# Nanobody substitutions against a Rhizobiaceae DUF1476 protein

The target is a DUF1476 domain-containing protein from Rhizobiaceae.

Target sequence: MNALKLRANAHEIGYALDEKNQFLASARRNKRLGQWAGEMLGKSDVDAYADAVVLSGLERHNGEFAHIRRDFDSAGVGVSDEDIHSQMSNMLRDVLLEMRKV

Starting nanobody, numbered sequentially: QVQLQESGGGLVQAGGSLRLSCAASGSIDNILFMGWYRQAPGKLRELVAAIIFDELPVYADSVKGRFTISRDNAKNTVYLQMNSLKAEDTAVYYCNARGVSRGKKYNYWGQGTQVTVSS

Predicted complex (target, then binder):
């Protein structure tokens, strides 16, 4: 087998696994983010709210943030954009640490 | 490439049930999301139900409690069990699969299957 071909195939597989992990980490982070936001909004079904936030992130870039921002504004929940982004960063770090231990 | 084969649509009376199936083939190890959208005449396509990570079902509020999404991992097939059907459920239902292949994100659609609910 050609050594160059082996390296190209390994790179492609490694790249696909990196994209898969990014997709999974983002979705898992958004579930946690939606749970947090649902609690802040006083939702009776926090898991259903979190599912809607995950779906918003799957539909468009930054959809999860826009979903929560809209609902916080509508409900008068006084959480700043900076605080939401801090939650998003902290939750992503936690998700990545959990995935790395597998 | 992922190919999606839909089945199970048809005509049913209000209050009745249908089960939709969507079989995925091709680069299926990279599918991270499978689900169903629907589009009624004159309306935008809307999410009905999806499975994320083979473990997390999500539902639109309009169908929660009436529809159940499930996946058969051995067949790489997702099912939508639709109970207590209403006239407003009339639409073309599209299977959707999302994931990553060869470093690119992908979003595949089936051709759609008609569901018609009559009174």
């Amino acid at each position: 087998m050609n050594a160059l071909k082996l390296r190209a195939n390994a790179h492609e597989i490694g790249y696909a696994l990196d994209e898969k992990n990014q997709f999974l980490a983002s979705a898992r982070r958004n579930k946690r983010l939606g749970q947090w936001a649902g609690e802040m909004l006083g939702k009776s079904d926090v898991d259903a709210y979190a599912d809607a936030v995950v779906l918003s992130g799957l539909e468009r870039h930054n959809g999860e943030f826009a979903h929560i921002r809209r609902d916080f504004d509508s409900a008068g929940v006084g959480v700043s954009d900076e605080d939401i982004h801090s939650q998003m960063s902290n939750m992503l770090r936690d998700v990545l640490l959990e995935m790395r231990k597998v | 490439q992922v190919q999606l084969q839909e089945s199970g649509g048809g005509l049913v009376q209000a209050g009745g049930s249908l089960r939709l199936s969507c079989a995925a083939s091709g680069s299926i190890d990279n599918i991270l999301f499978m689900g169903w959208y629907r589009q009624a005449p004159g309306k935008l396509r809307e999410l009905v139900a999806a499975i994320i990570f083979d473990e997390l079902p999500v539902y639109a509020d309009s169908v929660k409690g009436r529809f159940t999404i499930s996946r058969d991992n051995a067949k790489n097939t997702v099912y939508l069990q639709m109970n207590s059907l209403k006239a407003e459920d009339t639409a073309v239902y599209y299977c959707n699969a999302r994931g990553v292949s060869r470093g690119k994100k992908y979003n595949y659609w089936g051709q759609g299957t008609q569901v018609t609910v009559s009174s």

All structures and binding effects here are computed, and would need checking by experiment.

## L56W and G103W

With L56W and G103W, the mutant scores level with the starting design, which remains the working design. In CDR2, Leu56 has no stable contact, whereas Trp56 lies against target Lys31 and Val54 and hydrogen bonds to Asp51. Position 103 in CDR3 only grazes the target either way. Added contacts need not improve a prediction.

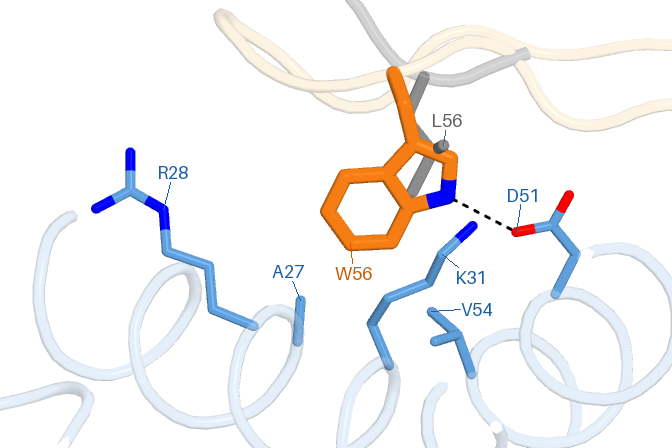
L56W near target Lys31, Asp51 and Val54, with the old side chain gray, the new one orange and target residues blue. Dashes in these pictures mark polar contacts in a single prediction; the text follows the consensus of the predictions, so the two can differ.

## F53M

F53M is predicted to be harmless but brings no gain, so it is dropped. Phe53 in CDR2 rests on target Leu24. The flexible methionine keeps that hydrophobic contact and also reaches Lys20, suggesting the ring is dispensable.

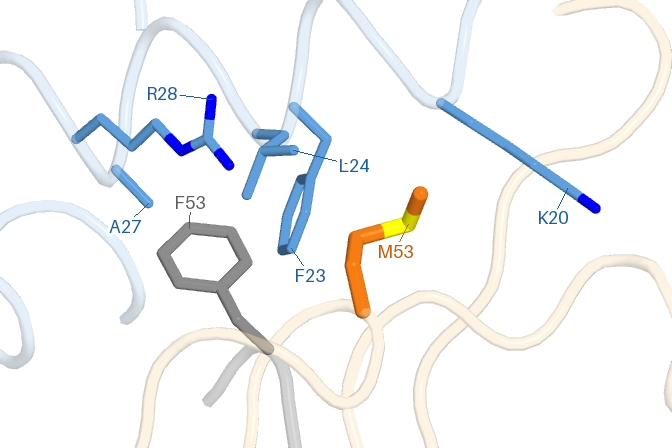
F53M beside target Lys20, Phe23 and Leu24.

## F53I

The F53I mutant ties with the working design and is set aside. The branched isoleucine only brushes target Lys20 and Leu24, while binder Glu55 comes up against target Arg28. Close packing at position 53 seems to matter little.

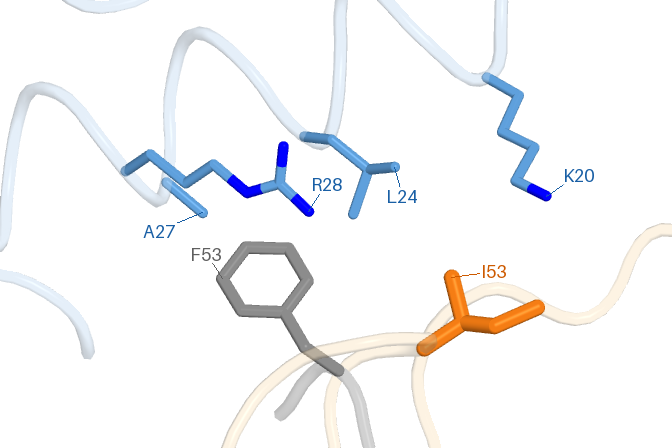
F53I near target Lys20, Leu24 and Arg28.

## L32V and V58A

Combining L32V with V58A is predicted to be helpful, and this becomes the working design. Val32 in CDR1 keeps leucine's contacts with target Lys20 and Phe23. In CDR2, Val58 meets only target Leu55, but the smaller alanine also meets Asp51 and Val54.

Elsewhere, binder Asp29 gains a backbone hydrogen bond to target Lys20, and binder Ile52 and Leu56 reach target Leu24 and Arg28, respectively. Less bulk may let the nanobody settle closer, though neither substitution can be credited alone.

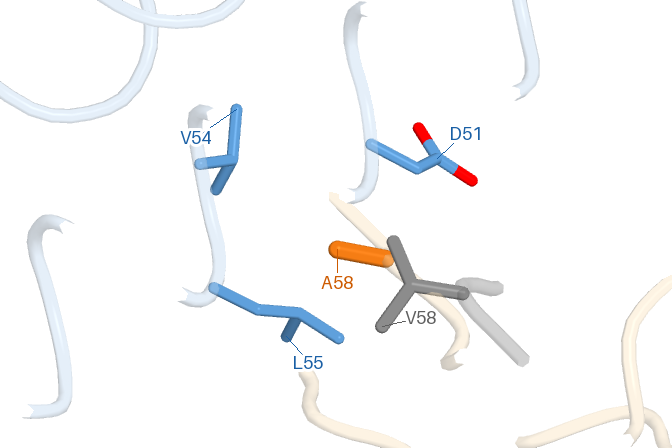
V58A beside target Asp51, Val54 and Leu55.

## A58I and R98L

The mutant carrying A58I and R98L is expected to be a weaker binder and is discarded. Arg98 in CDR3 forms a salt bridge with target Glu59 and hydrogen bonds to the backbone of target Leu58. Leucine can do neither and leans on target Phe23 instead. Ile58 loses target Leu55, and framework Tyr37 loses its hydrogen bond to Glu59. Stripping that carboxylate of polar partners is a plausible cost, but bulk at 58 may contribute.

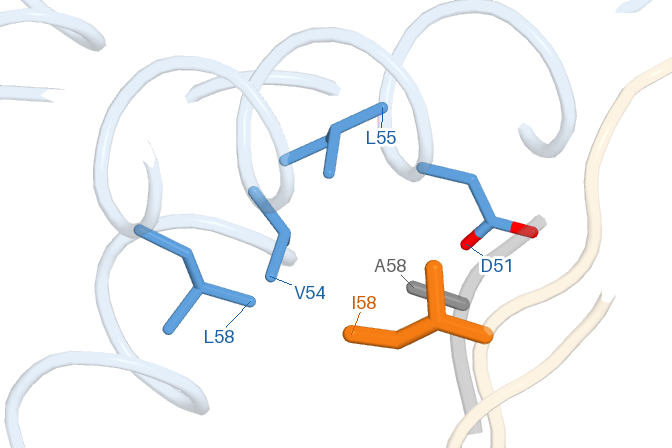
A58I near target Asp51, Val54 and Leu55.

## S101K and G103Y

S101K with G103Y leaves the prediction essentially unchanged, and neither is kept. In CDR3, Ser101 skims target Glu19, while lysine finds no lasting partner despite its complementary charge. Tyr103 trades glycine's backbone hydrogen bond to Glu19 for contact with target Tyr15, perhaps an even exchange.

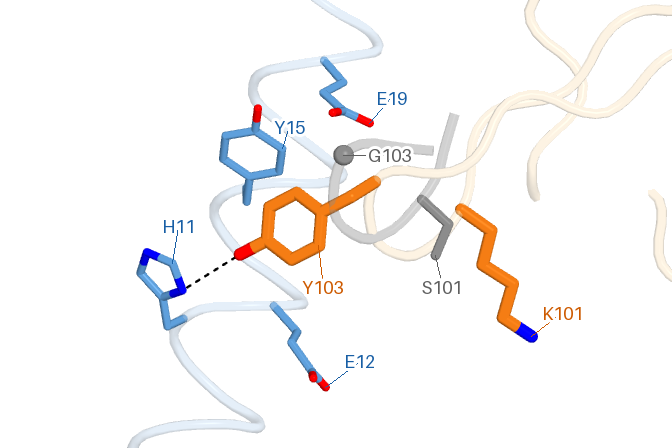
G103Y and S101K near target Tyr15 and Glu19.

## D29E and I52Y

Together, D29E and I52Y score below the working design and are dropped. Glu29 in CDR1 preserves the backbone hydrogen bond to target Lys20. Ile52 in CDR2 nestles among target Phe23, Leu24, Ala27 and Leu58, whereas tyrosine reaches only Ala27 and Val54. Binder Tyr59 also loses its backbone hydrogen bond to target Asp51. The long, polar-tipped ring probably fits this hydrophobic patch poorly, although it is not tested alone.

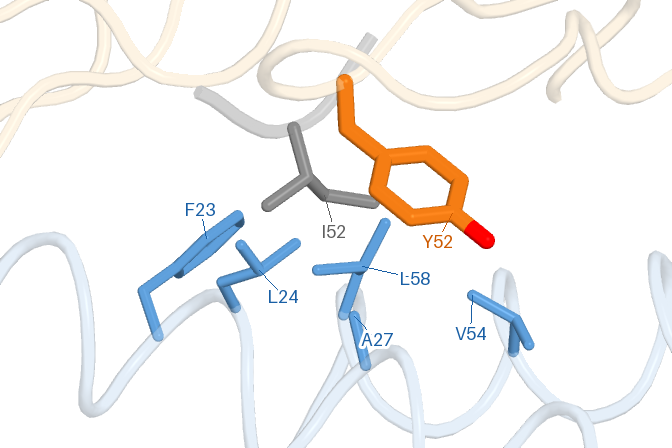
I52Y among target Phe23, Leu24, Ala27, Val54 and Leu58.

## A50L and G103Q

A50L plus G103Q is predicted to be very harmful, so the working design stands. Ala50 in CDR2 sits just within reach of target Leu55 and Leu58, and the Gly103 backbone bonds to target Glu19. The mutant cannot be placed reliably on the target, so contacts offer no explanation. Since earlier mutants tolerate large residues at 103, crowding at 50 is a reasonable guess.

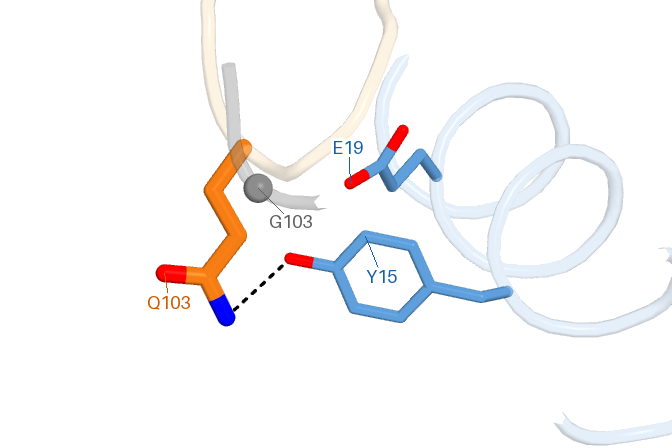
G103Q near target Tyr15 and Glu19.

## F53G

With F53G, the nanobody is expected to be a much stronger binder and becomes the working design. Phe53 lies against target Lys20 and Leu24, which glycine hardly reaches, so the contacts do not explain the gain. Glycine might let CDR2 adopt a more comfortable backbone shape, a freedom that methionine and isoleucine lack.

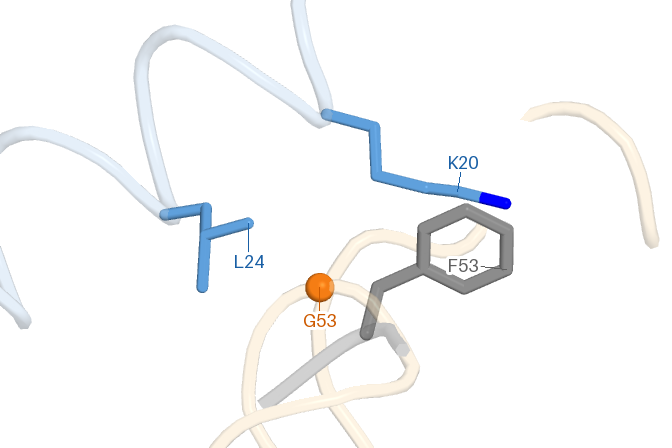
F53G beside target Lys20 and Leu24.

## E55L

E55L scores far below the working design and is rejected. Glu55 in CDR2 touches target Leu24 and forms a salt bridge with Arg28. Leucine sits against target Ala27 and Arg28 but cannot pair with the charge. Binder Asp54 takes up a salt bridge to Arg28, yet binder Leu56 loses Ala27 and Arg28, and Ala58 loses target Val54. Glutamate therefore seems to help position the loop as well as supply charge.

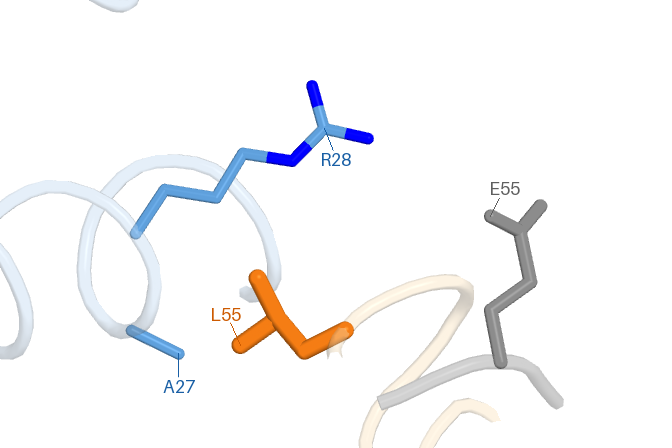
E55L near target Ala27 and Arg28, with the old binder superimposed on the new pose.

## I31W and V100R

Weaker binding is expected from I31W with V100R, and neither carries forward. Position 31 in CDR1 only grazes target Lys20 before and after. Arg100 in CDR3 contacts target Glu19 as valine does, without gaining a salt bridge. Framework Leu47 loses target Leu58, hinting at a wider shift, but the cause is unclear.

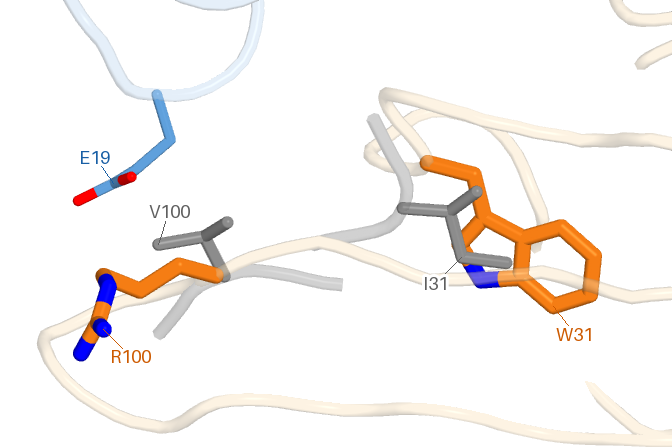
V100R and I31W with target Glu19.

## V32T and G53Y

The V32T and G53Y mutant scores on a par with the working design, which stays. The more polar Thr32 retains target Phe23 but loses Lys20. Tyr53 covers target Lys20, Phe23 and Leu24, while binder Arg98 loses its hydrogen bond to target Leu58. Gains and losses may cancel, and the tolerated tyrosine argues against reading F53G as simple relief of crowding.

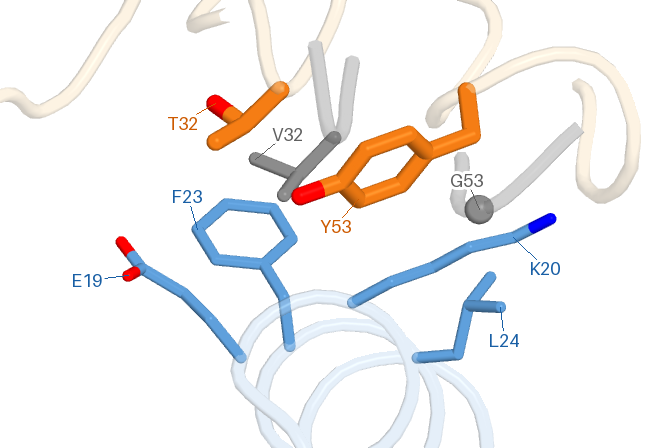
G53Y and V32T beside target Lys20, Phe23 and Leu24.

## V32L and F33M

V32L with F33M scores above the working design and replaces it. The restored Leu32 still contacts target Lys20 and Phe23, and its CDR1 neighbor Met33 keeps phenylalanine's partners, target Phe23 and Leu58. The gains appear in CDR3, where Arg98 settles against Leu58 and Arg102 forms a salt bridge with target Glu12. A pliable methionine may permit a better fit, but its effect is not isolated.

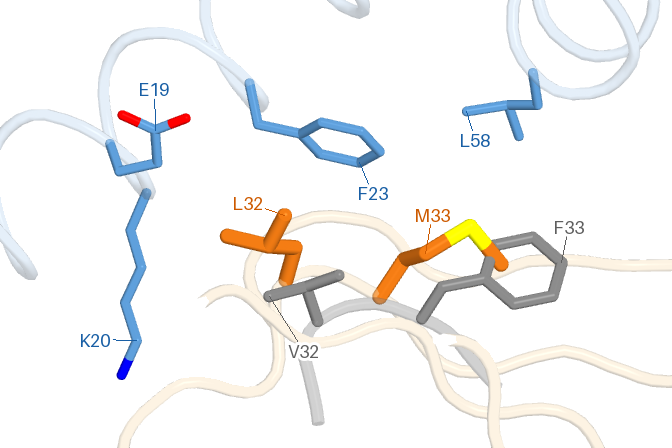
V32L and F33M near target Lys20, Phe23 and Leu58.

## P57I and R102G

P57I and R102G are jointly predicted to be harmless, without enough benefit to keep. Position 57 in CDR2 remains marginally in touch with target Asp51. Gly102 gives up the salt bridge to target Glu12, while the Gly103 backbone gains a hydrogen bond to target Glu19. That salt bridge appears replaceable.

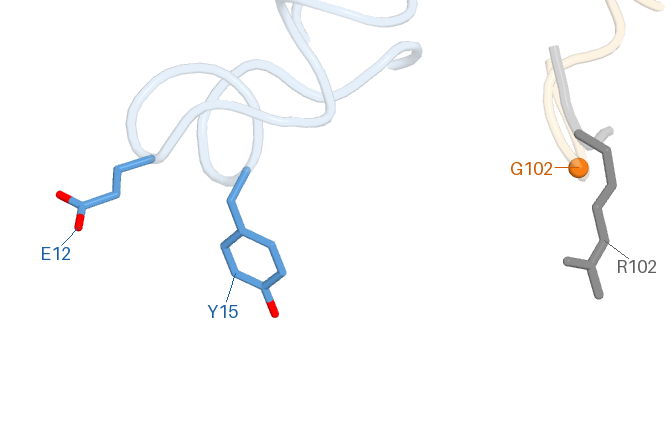
R102G near target Glu12 and Tyr15.

## L32V and P57R

Little change in binding is expected from L32V with P57R, so the working design is retained. Val32 again holds target Lys20 and Phe23. Arg57 only brushes target Lys31 and Asp51, adding little over proline. Binder Glu55 loses its salt bridge, possibly offset by new backbone hydrogen bonds from Arg102 and Gly103 to target Glu19.

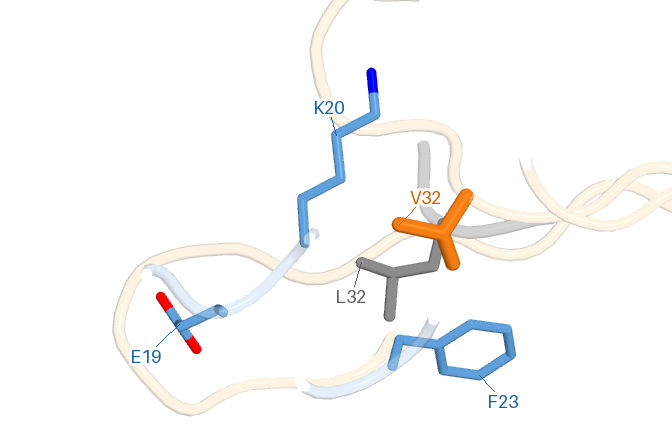
L32V beside target Glu19, Lys20 and Phe23.

## G53E and V100I

Pairing G53E with V100I is predicted to be harmful, and both are discarded. Glu53 presses against target Lys20 and Leu24 without forming a salt bridge, and Ile100 keeps valine's contact with target Glu19. Binder Ile52 loses target Leu58, and Glu55 loses Leu24. An unpaired charge beside a hydrophobic surface may be unfavorable, though the larger residue at 100 could also matter.

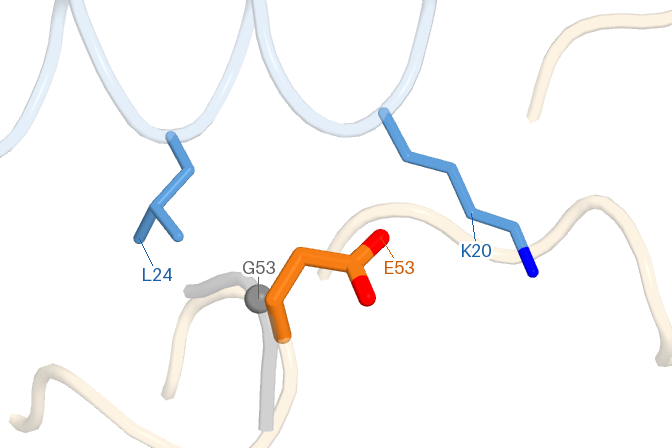
G53E beside target Lys20 and Leu24.

## The final design: F33M, F53G and V58A

The best design carries F33M, F53G and V58A, with position 32 back at leucine. Its interface is modelled confidently, and it is expected to be a much stronger binder than the starting nanobody.

Final sequence: QVQLQESGGGLVQAGGSLRLSCAASGSIDNILMMGWYRQAPGKLRELVAAIIGDELPAYADSVKGRFTISRDNAKNTVYLQMNSLKAEDTAVYYCNARGVSRGKKYNYWGQGTQVTVSS

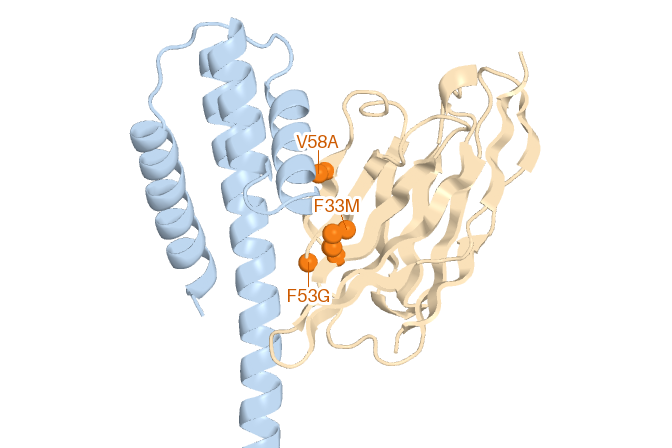
The final complex, with the target pale blue, the binder pale orange and side chains that differ from the start as orange spheres.

## What this target wants from a binder

The predictions favor medium-sized hydrophobic side chains at binder positions 32, 33 and 52, covering the helical surface around target Phe23, Leu24 and Leu58. Leucine or valine serves at 32, alongside Met33 and Ile52. Around that patch they favor polar partners: binder Glu55 for target Arg28, and binder Arg98 and Tyr37 for target Glu59.

In CDR2, glycine at 53 gives the clearest predicted gain, although tyrosine is tolerated alongside Thr32, and the best design has alanine at 50 and 58. Positions 56, 57 and 101 to 103 look more permissive.

The clearest thing to avoid is leucine in place of Glu55. Paired substitutions also caution, less directly, against bulk at 50, 52, 58 or 100, tryptophan at 31, glutamate at 53 and removing Arg98.